Client: The target is the Lon proteolytic domain-containing protein from Oscillibacter sp. KLE 1728: MSLDEPAADLAAVIALASSYLDRPVPADLVAIGEVGLTGELRSVSQLGQRVSEVRRLGFTQCLIPSRRTGELAAPAGLRLIPVRNIGEAIRAALRPSE

The starting nanobody, numbered sequentially, is: QVQLVESGGGLVQAGGSLRLSCTASGRTFSIAAMAWFRQAPGKEREFLATVIWSSGGTYYMDSVKGRFTISRDKGKNTVYLQMDSLKPEDTAVYYCTAAVRDSRYTVYWGQGTQVTVSS

The two are predicted to dock like this:
């Protein structure tokens, strides 16, 4: 598994929301983030390395915790989407494209 | 395969409380997160709350924040929904869901349990 368990929390919640909304998660989007006890998104270890691997795998969008977004430069061709909590993440991952 | 069985629904007076339970069972699986949804007659399904299985972290939609509490018991593979200060608007079929830890986060749904809140 390319992500450890805490870093995959956000993806699990988005999968639950996607099943409910009958809206697929965009094929080019990955979510990285740990969910804290109150629903807040926490930074994860080695975020820069994880983001670089996401780009290598061909994804073009990556949801990341917004707490430390200013410290991370996006690789070329990858859009980093900072989100503060689960609600923002769901809206960003499952909104209509346009 | 994972099966989810909800219980605890029923008829309750406005202002009252109910506690729903949902137990996951089956061969070899690992839960990543569980959640509760509901569907009132003539309405679309509504996401209510989720709990992260490993950490116990929770998230609530605004419609139920402060009135509903999600919790889990890892030893029993069971998620709970404590519902307080119930209103007639809370009348719905309540569904338990689970995302399992596999390559796609497969989501399983329970059959639903009816909650009816009378005035």
């Amino acid at each position: 598994m390319s992500l450890d368990e805490p870093a995959a929390d956000l993806a699990a919640v988005i999968a639950l929301a996607s099943s409910y909304l009958d809206r697929p998660v965009p094929a080019d989007l990955v979510a990285i983030g740990e969910v804290g006890l109150t629903g807040e998104l926490r930074s994860v270890s080695q975020l820069g390395q994880r983001v670089s691997e996401v780009r290598r795998l061909g994804f073009t969008q990556c949801l990341i915790p917004s707490r430390r977004t200013g410290e991370l430069a996006a690789p070329a061709g990858l859009r980093l989407i900072p989100v503060r909590n689960i609600g923002e993440a769901i809206r960003a991952a499952l909104r209509p494209s346009e | 395969q994972v099966q989810l069985v909800e219980s605890g629904g029923g008829l309750v007076q406005a202002g009252g409380s109910l506690r729903l339970s949902c137990t996951a069972s089956g061969r070899t699986f690992s839960i990543a997160a569980m959640a509760w949804f509901r569907q009132a007659p003539g309405k679309e399904r509504e996401f209510l709350a989720t709990v992260i299985w490993s950490s116990g972290g929770t998230y609530y939609m605004d419609s139920v924040k402060g009135r509903f509490t999600i919790s889990r018991d890892k030893g029993k593979n069971t998620v709970y929904l404590q519902m307080d200060s119930l209103k007639p608007e809370d009348t719905a079929v309540y569904y338990c869901t689970a995302a399992v830890r596999d390559s796609r986060y497969t989501v399983y749904w329970g059959q639903g349990t009816q909650v009816t809140v009378s005035s």

Consultant: Every structure and outcome here is computed, and none comes from a binding measurement.

Client: What do the binder substitutions I52F and S55R do in CDR2?

Consultant: The mutant ranks far higher and becomes the running best. F52 keeps isoleucine's contacts with target D9 and V35 and also reaches V13. Where serine only grazed the target, R55 forms a salt bridge with E34. Both extra nonpolar surface and charge pairing may contribute.

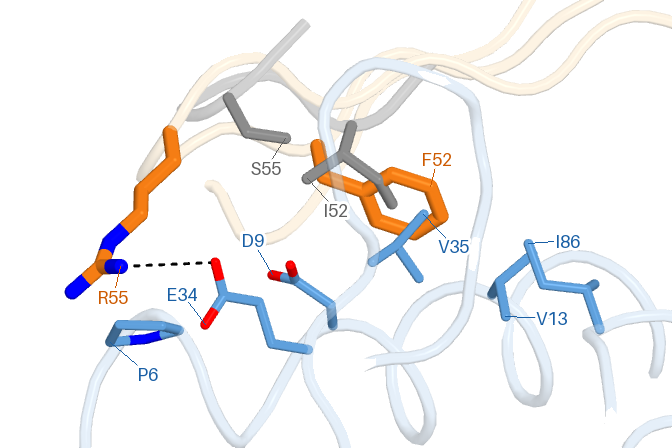
I52F and S55R near target D9, V13, E34 and V35, with old side chains gray, new ones orange and target residues blue. These views use one predicted model apiece and draw its polar contacts as dashes; some don't hold up in repeat predictions, and the text doesn't count them.

Client: What about R55L with R101T in CDR3?

Consultant: This mutant ranks lower than the running best. Leucine still touches target P6 and E34 but cannot form the salt bridge, a plausible cost. T101 also gives up arginine's faint contacts.

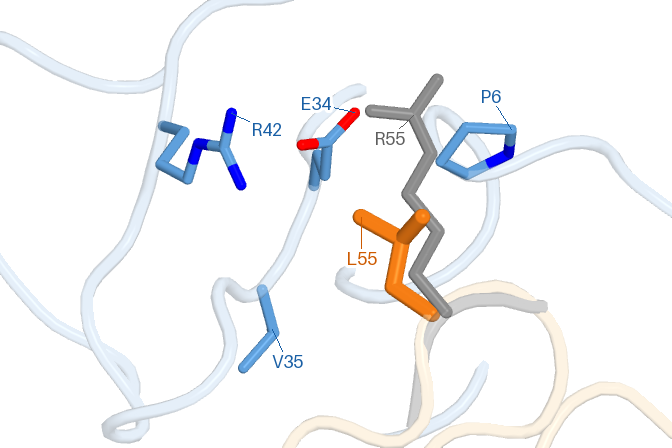
R55L beside target P6 and E34.

Client: And A35S in CDR1 with G57V in CDR2?

Consultant: They are predicted to be very harmful. Binder A35 lightly touches target L16, and G57 skims V35 through L37. Valine might crowd the loop, but the mutant has no reliable docking to confirm that.

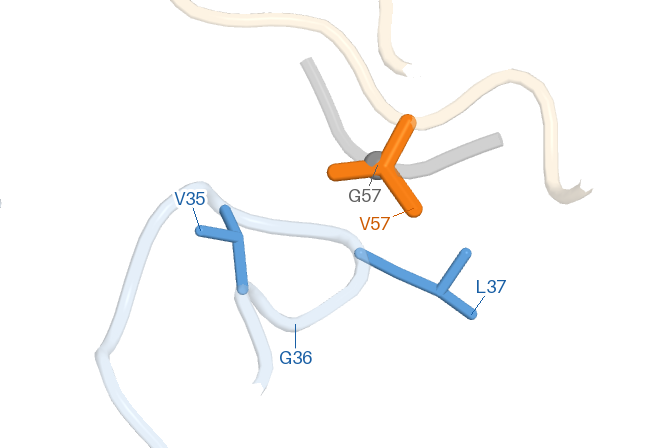
G57V beside target V35, G36 and L37.

Client: How do S54D and G56P fare in CDR2?

Consultant: The mutant ranks far lower, and its placement is uncertain. Binder S54 lies against target E5, which could repel aspartate, while proline could restrict the backbone near target L37.

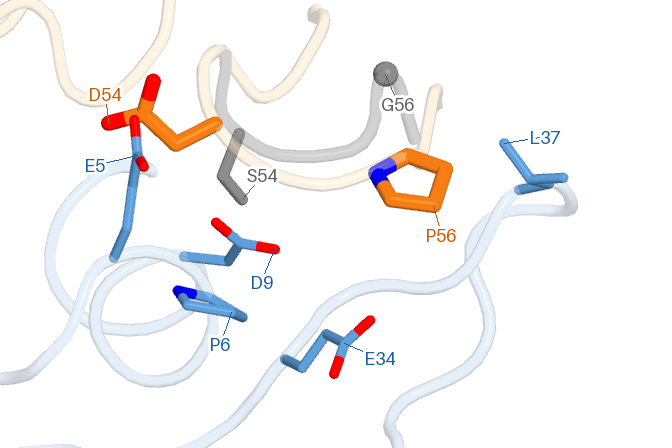
S54D and G56P laid onto the earlier design's pose, near target E5, D9 and L37.

Client: What happens with A33L in CDR1 and A99V in CDR3?

Consultant: The modelled interface improves, and both join the running best. L33 rests on target A12 and V13, where alanine made little contact, and V99 adds target A12 to its L16 contact. The larger aliphatic groups probably fill space over this nonpolar helix face.

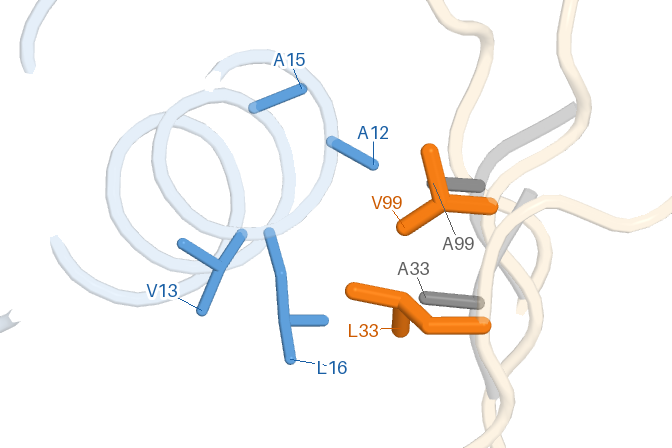
A33L and A99V against target A12, V13 and L16.

Client: And L33Y with T58Q in CDR2?

Consultant: That pair is predicted to weaken binding greatly, leaving no dependable pose. Tyrosine may be too bulky for leucine's place on the helix. Binder T58 bonds to target L37 and G39 through its backbone, so glutamine's effect is unclear.

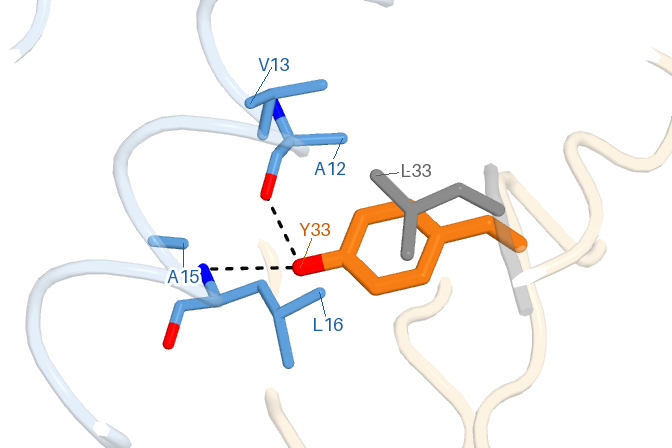
L33Y near target A12, V13 and L16.

Client: What of T97S and Y105E in CDR3?

Consultant: The modelled interface deteriorates. Binder position 97 brushes target L16 either way. Y105 covers target A8, A11, A12 and A15, whereas glutamate keeps only A11, suggesting that these alanines prefer a ring to a charge.

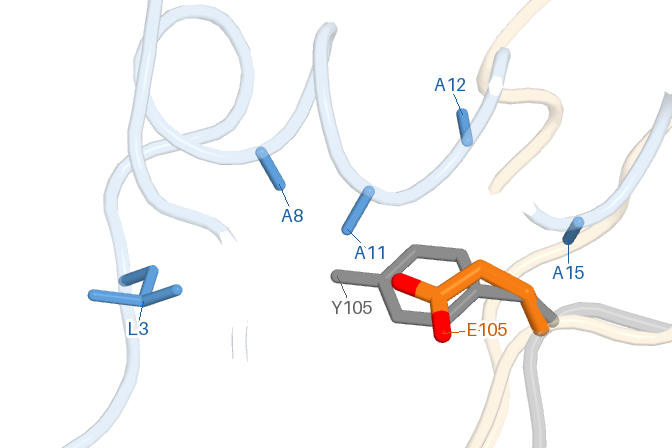
Y105E over target A8, A11, A12 and A15.

Client: How about G56S with R101K?

Consultant: This mutant is predicted to bind much more weakly. Lysine loses arginine's salt bridge to target E5, and S56 has no stable contact. Binder R55 also switches from target E34 to D9. Replacing glycine may reshape CDR2, but the contacts do not single out a cause.

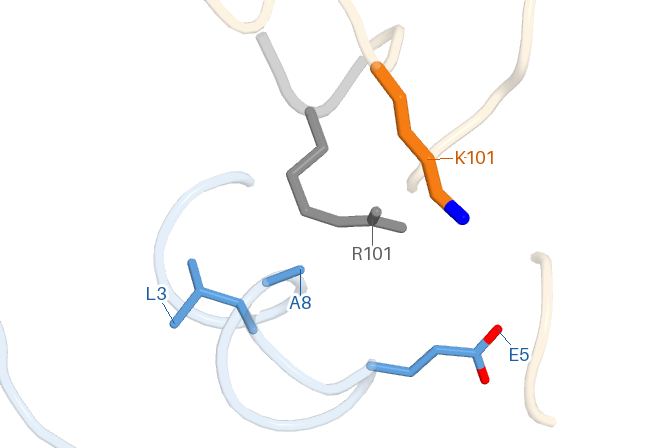
R101K near target E5 and A8.

Client: And R55N with V107N in CDR3?

Consultant: Together they are predicted to be harmful. N55 trades the salt bridge with target E34 for a hydrogen bond to the V35 backbone. N107 bonds to target S19 but loses valine's contacts with A15 and L16. The new bonds apparently fail to compensate.

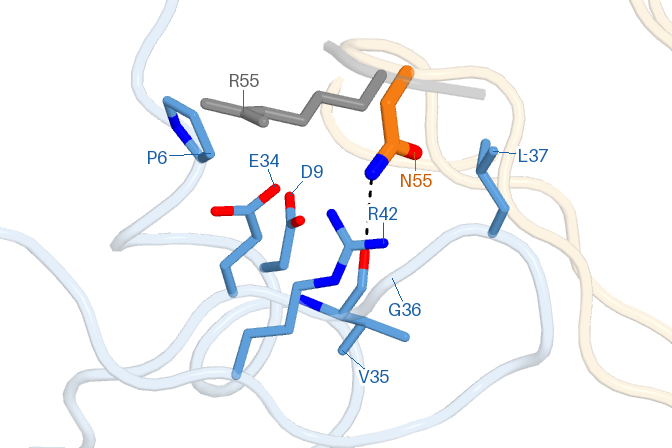
R55N near target E34, V35 and L37.

Client: What do Y59L in CDR2 and D102G in CDR3 do?

Consultant: They are predicted to strengthen binding, giving a new running best. Binder position 59 moves from target I86 to T38, while R55 gains a salt bridge with D9 and a hydrogen bond to the V35 backbone. Binder position 102 has no stable contact before or after. Leucine may suit the target loop better, or glycine may help indirectly through charge or flexibility.

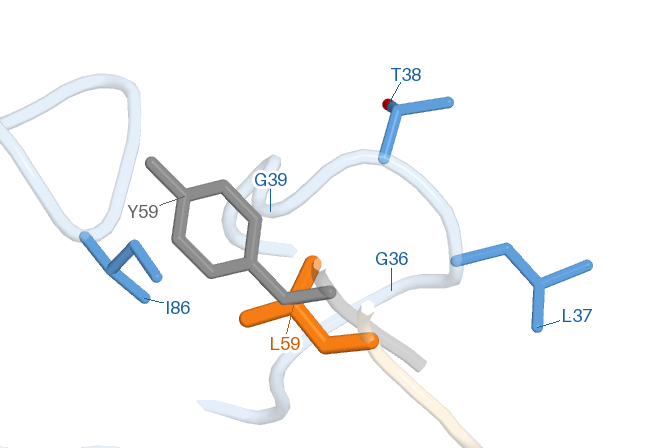
Y59L near target L37, T38 and I86.

Client: What if L59Y comes with V107Q?

Consultant: The mutant ranks far below the running best. Y59 returns to target I86, and binder R55 loses its bonds to D9 and V35. Q107, like asparagine, exchanges nonpolar helix contacts for a bond to target S19. Either substitution could be responsible.

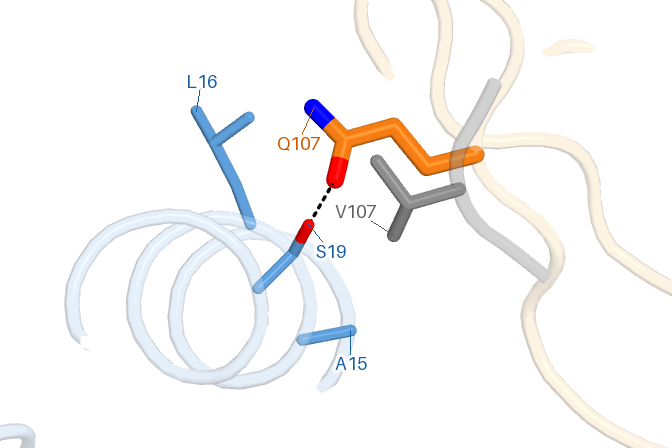
V107Q beside target A15, L16 and S19.

Client: And L33Y with F52H?

Consultant: Binding is predicted to weaken sharply, with no trustworthy arrangement of the complex. Binder L33 and F52 both touch target V13, and more polar rings may fit that hydrophobic spot poorly.

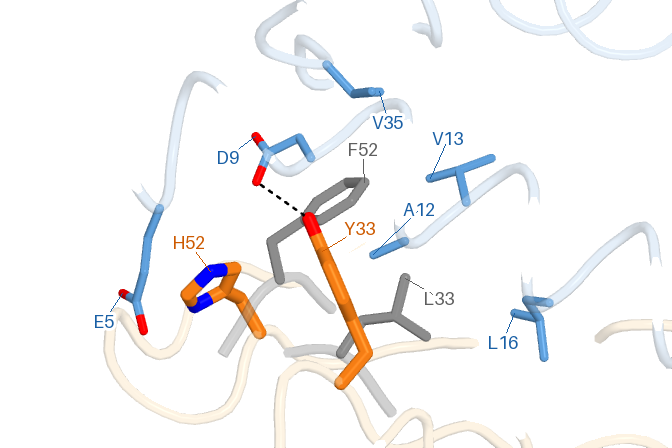
L33Y and F52H around target D9, A12, V13 and V35.

Client: How does V99R with Y105E turn out?

Consultant: The modelled interface deteriorates greatly, and the binder shifts. R99 only skims target A12 and L16, where valine sat firmly, and E105 loses the ring's contacts. Both put charge against a nonpolar surface, which is probably costly.

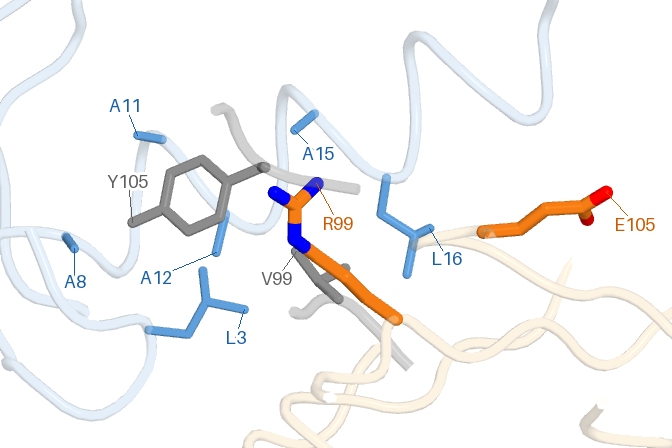
V99R and Y105E near target A11, A12, A15 and L16.

Client: What about L33Y with S54R?

Consultant: This mutant ranks far lower and cannot be placed reliably. Binder S54 only grazes target D4, so its contacts explain little. Every mutant containing L33Y shares this outcome, which casts suspicion on tyrosine without isolating it.

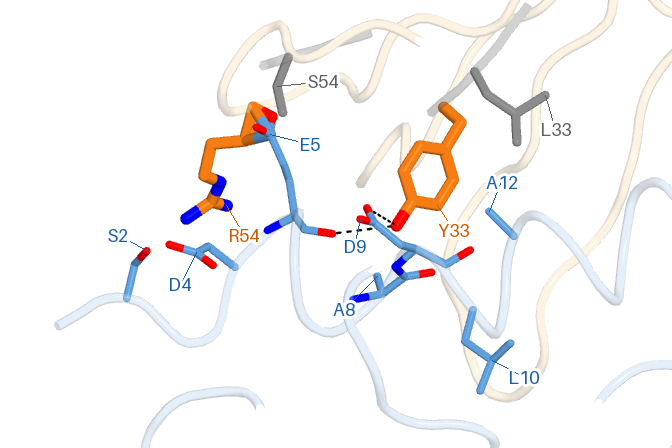
L33Y and S54R near target D4, E5, D9 and A12.

Client: And R55W with T58V?

Consultant: The pair is predicted to be very harmful. Tryptophan hydrogen-bonds to target D9 and touches L37, but lacks arginine's salt bridge and its bond to V35. Binder position 58 stays marginal, so the lost charge is a likely factor.

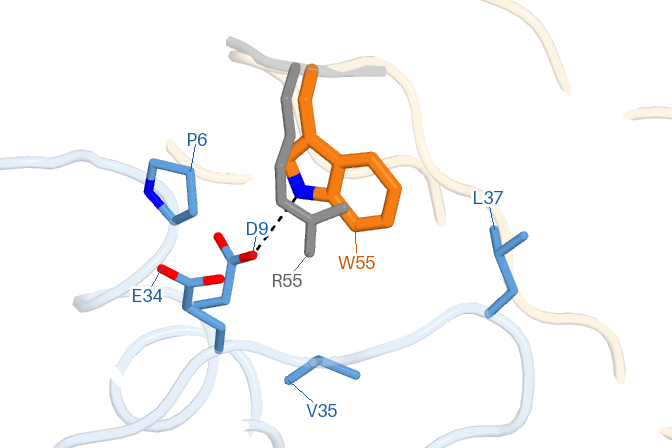
R55W near target D9, V35 and L37.

Client: What follows from the reversions L59Y and V99A?

Consultant: The mutant is predicted to bind far more weakly. A99 loses target L16 and scarcely reaches A12, probably leaving a gap. With Y59 back, binder R55 again loses its bonds to target D9 and V35.

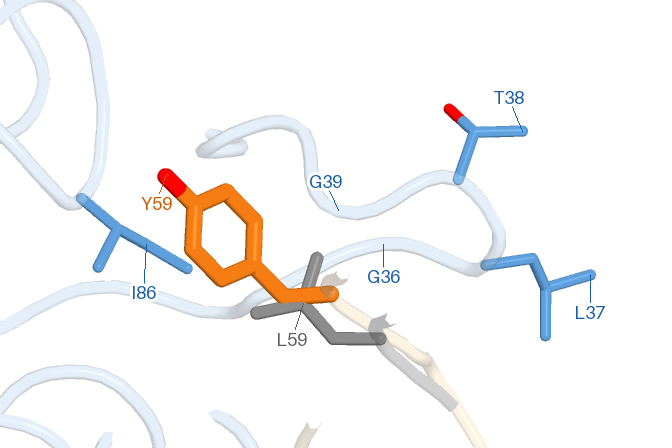
L59Y near target T38, G39 and I86.

Client: How about V99M with Y105R?

Consultant: It ranks lower, and the binder sits differently. M99 reaches target L3, A15 and L16 but leaves A12, while R105 abandons the alanines for L3. Losing the aromatic cover may outweigh methionine's new contacts.

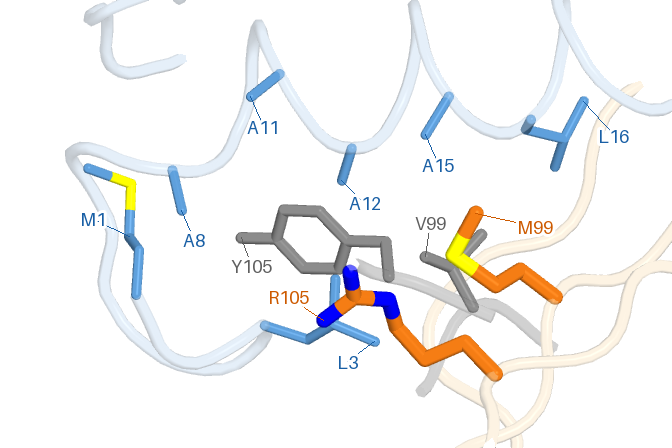
V99M and Y105R near target L3, A12, A15 and L16.

Client: And R55K with Y105F?

Consultant: They are predicted to be harmless, ranking about level, so the running best stays. K55 forms a salt bridge with target E34 instead of D9, and F105 retains target A11, A12 and A15. Keeping a positive charge and a ring seems sufficient here.

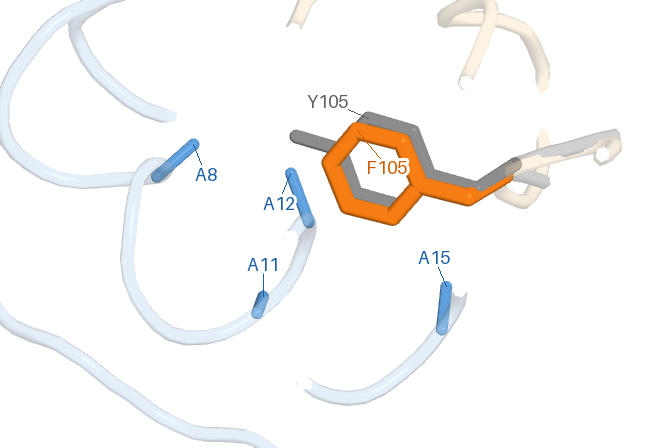
Y105F over target A11, A12 and A15.

Client: Which design is best overall?

Consultant: The one carrying A33L, I52F, S55R, Y59L, A99V and D102G, which ranks far above the start and has a confidently predicted interface: QVQLVESGGGLVQAGGSLRLSCTASGRTFSIALMAWFRQAPGKEREFLATVFWSRGGTLYMDSVKGRFTISRDKGKNTVYLQMDSLKPEDTAVYYCTAVVRGSRYTVYWGQGTQVTVSS

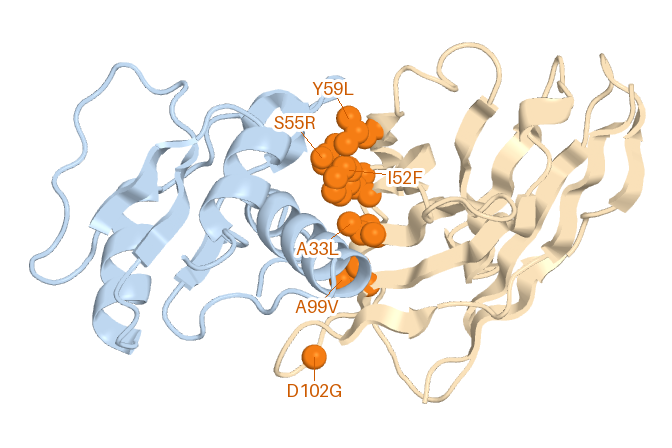
The whole final complex, with the target pale blue, the binder pale orange and side chains that differ from the start as orange spheres.

Client: What does this target want from a binder?

Consultant: The predictions favor nonpolar cover for the target helix from A11 to L16: medium aliphatic side chains at binder positions 33, 99 and 107, phenylalanine at 52, and tyrosine or phenylalanine at 105. They also favor a positive charge at binder position 55, near target D9 or E34, and leucine at 59 beside target T38, alongside binder G102. Framework residues F37, R45 and W109 hold target Y20, though no mutant varies them.

The predictions disfavor tyrosine at binder position 33, charges at 99 or 105, polar amides at 107, neutral residues at 55, and replacing G56 or G57. Because the substitutions come in pairs, each of these preferences remains an inference.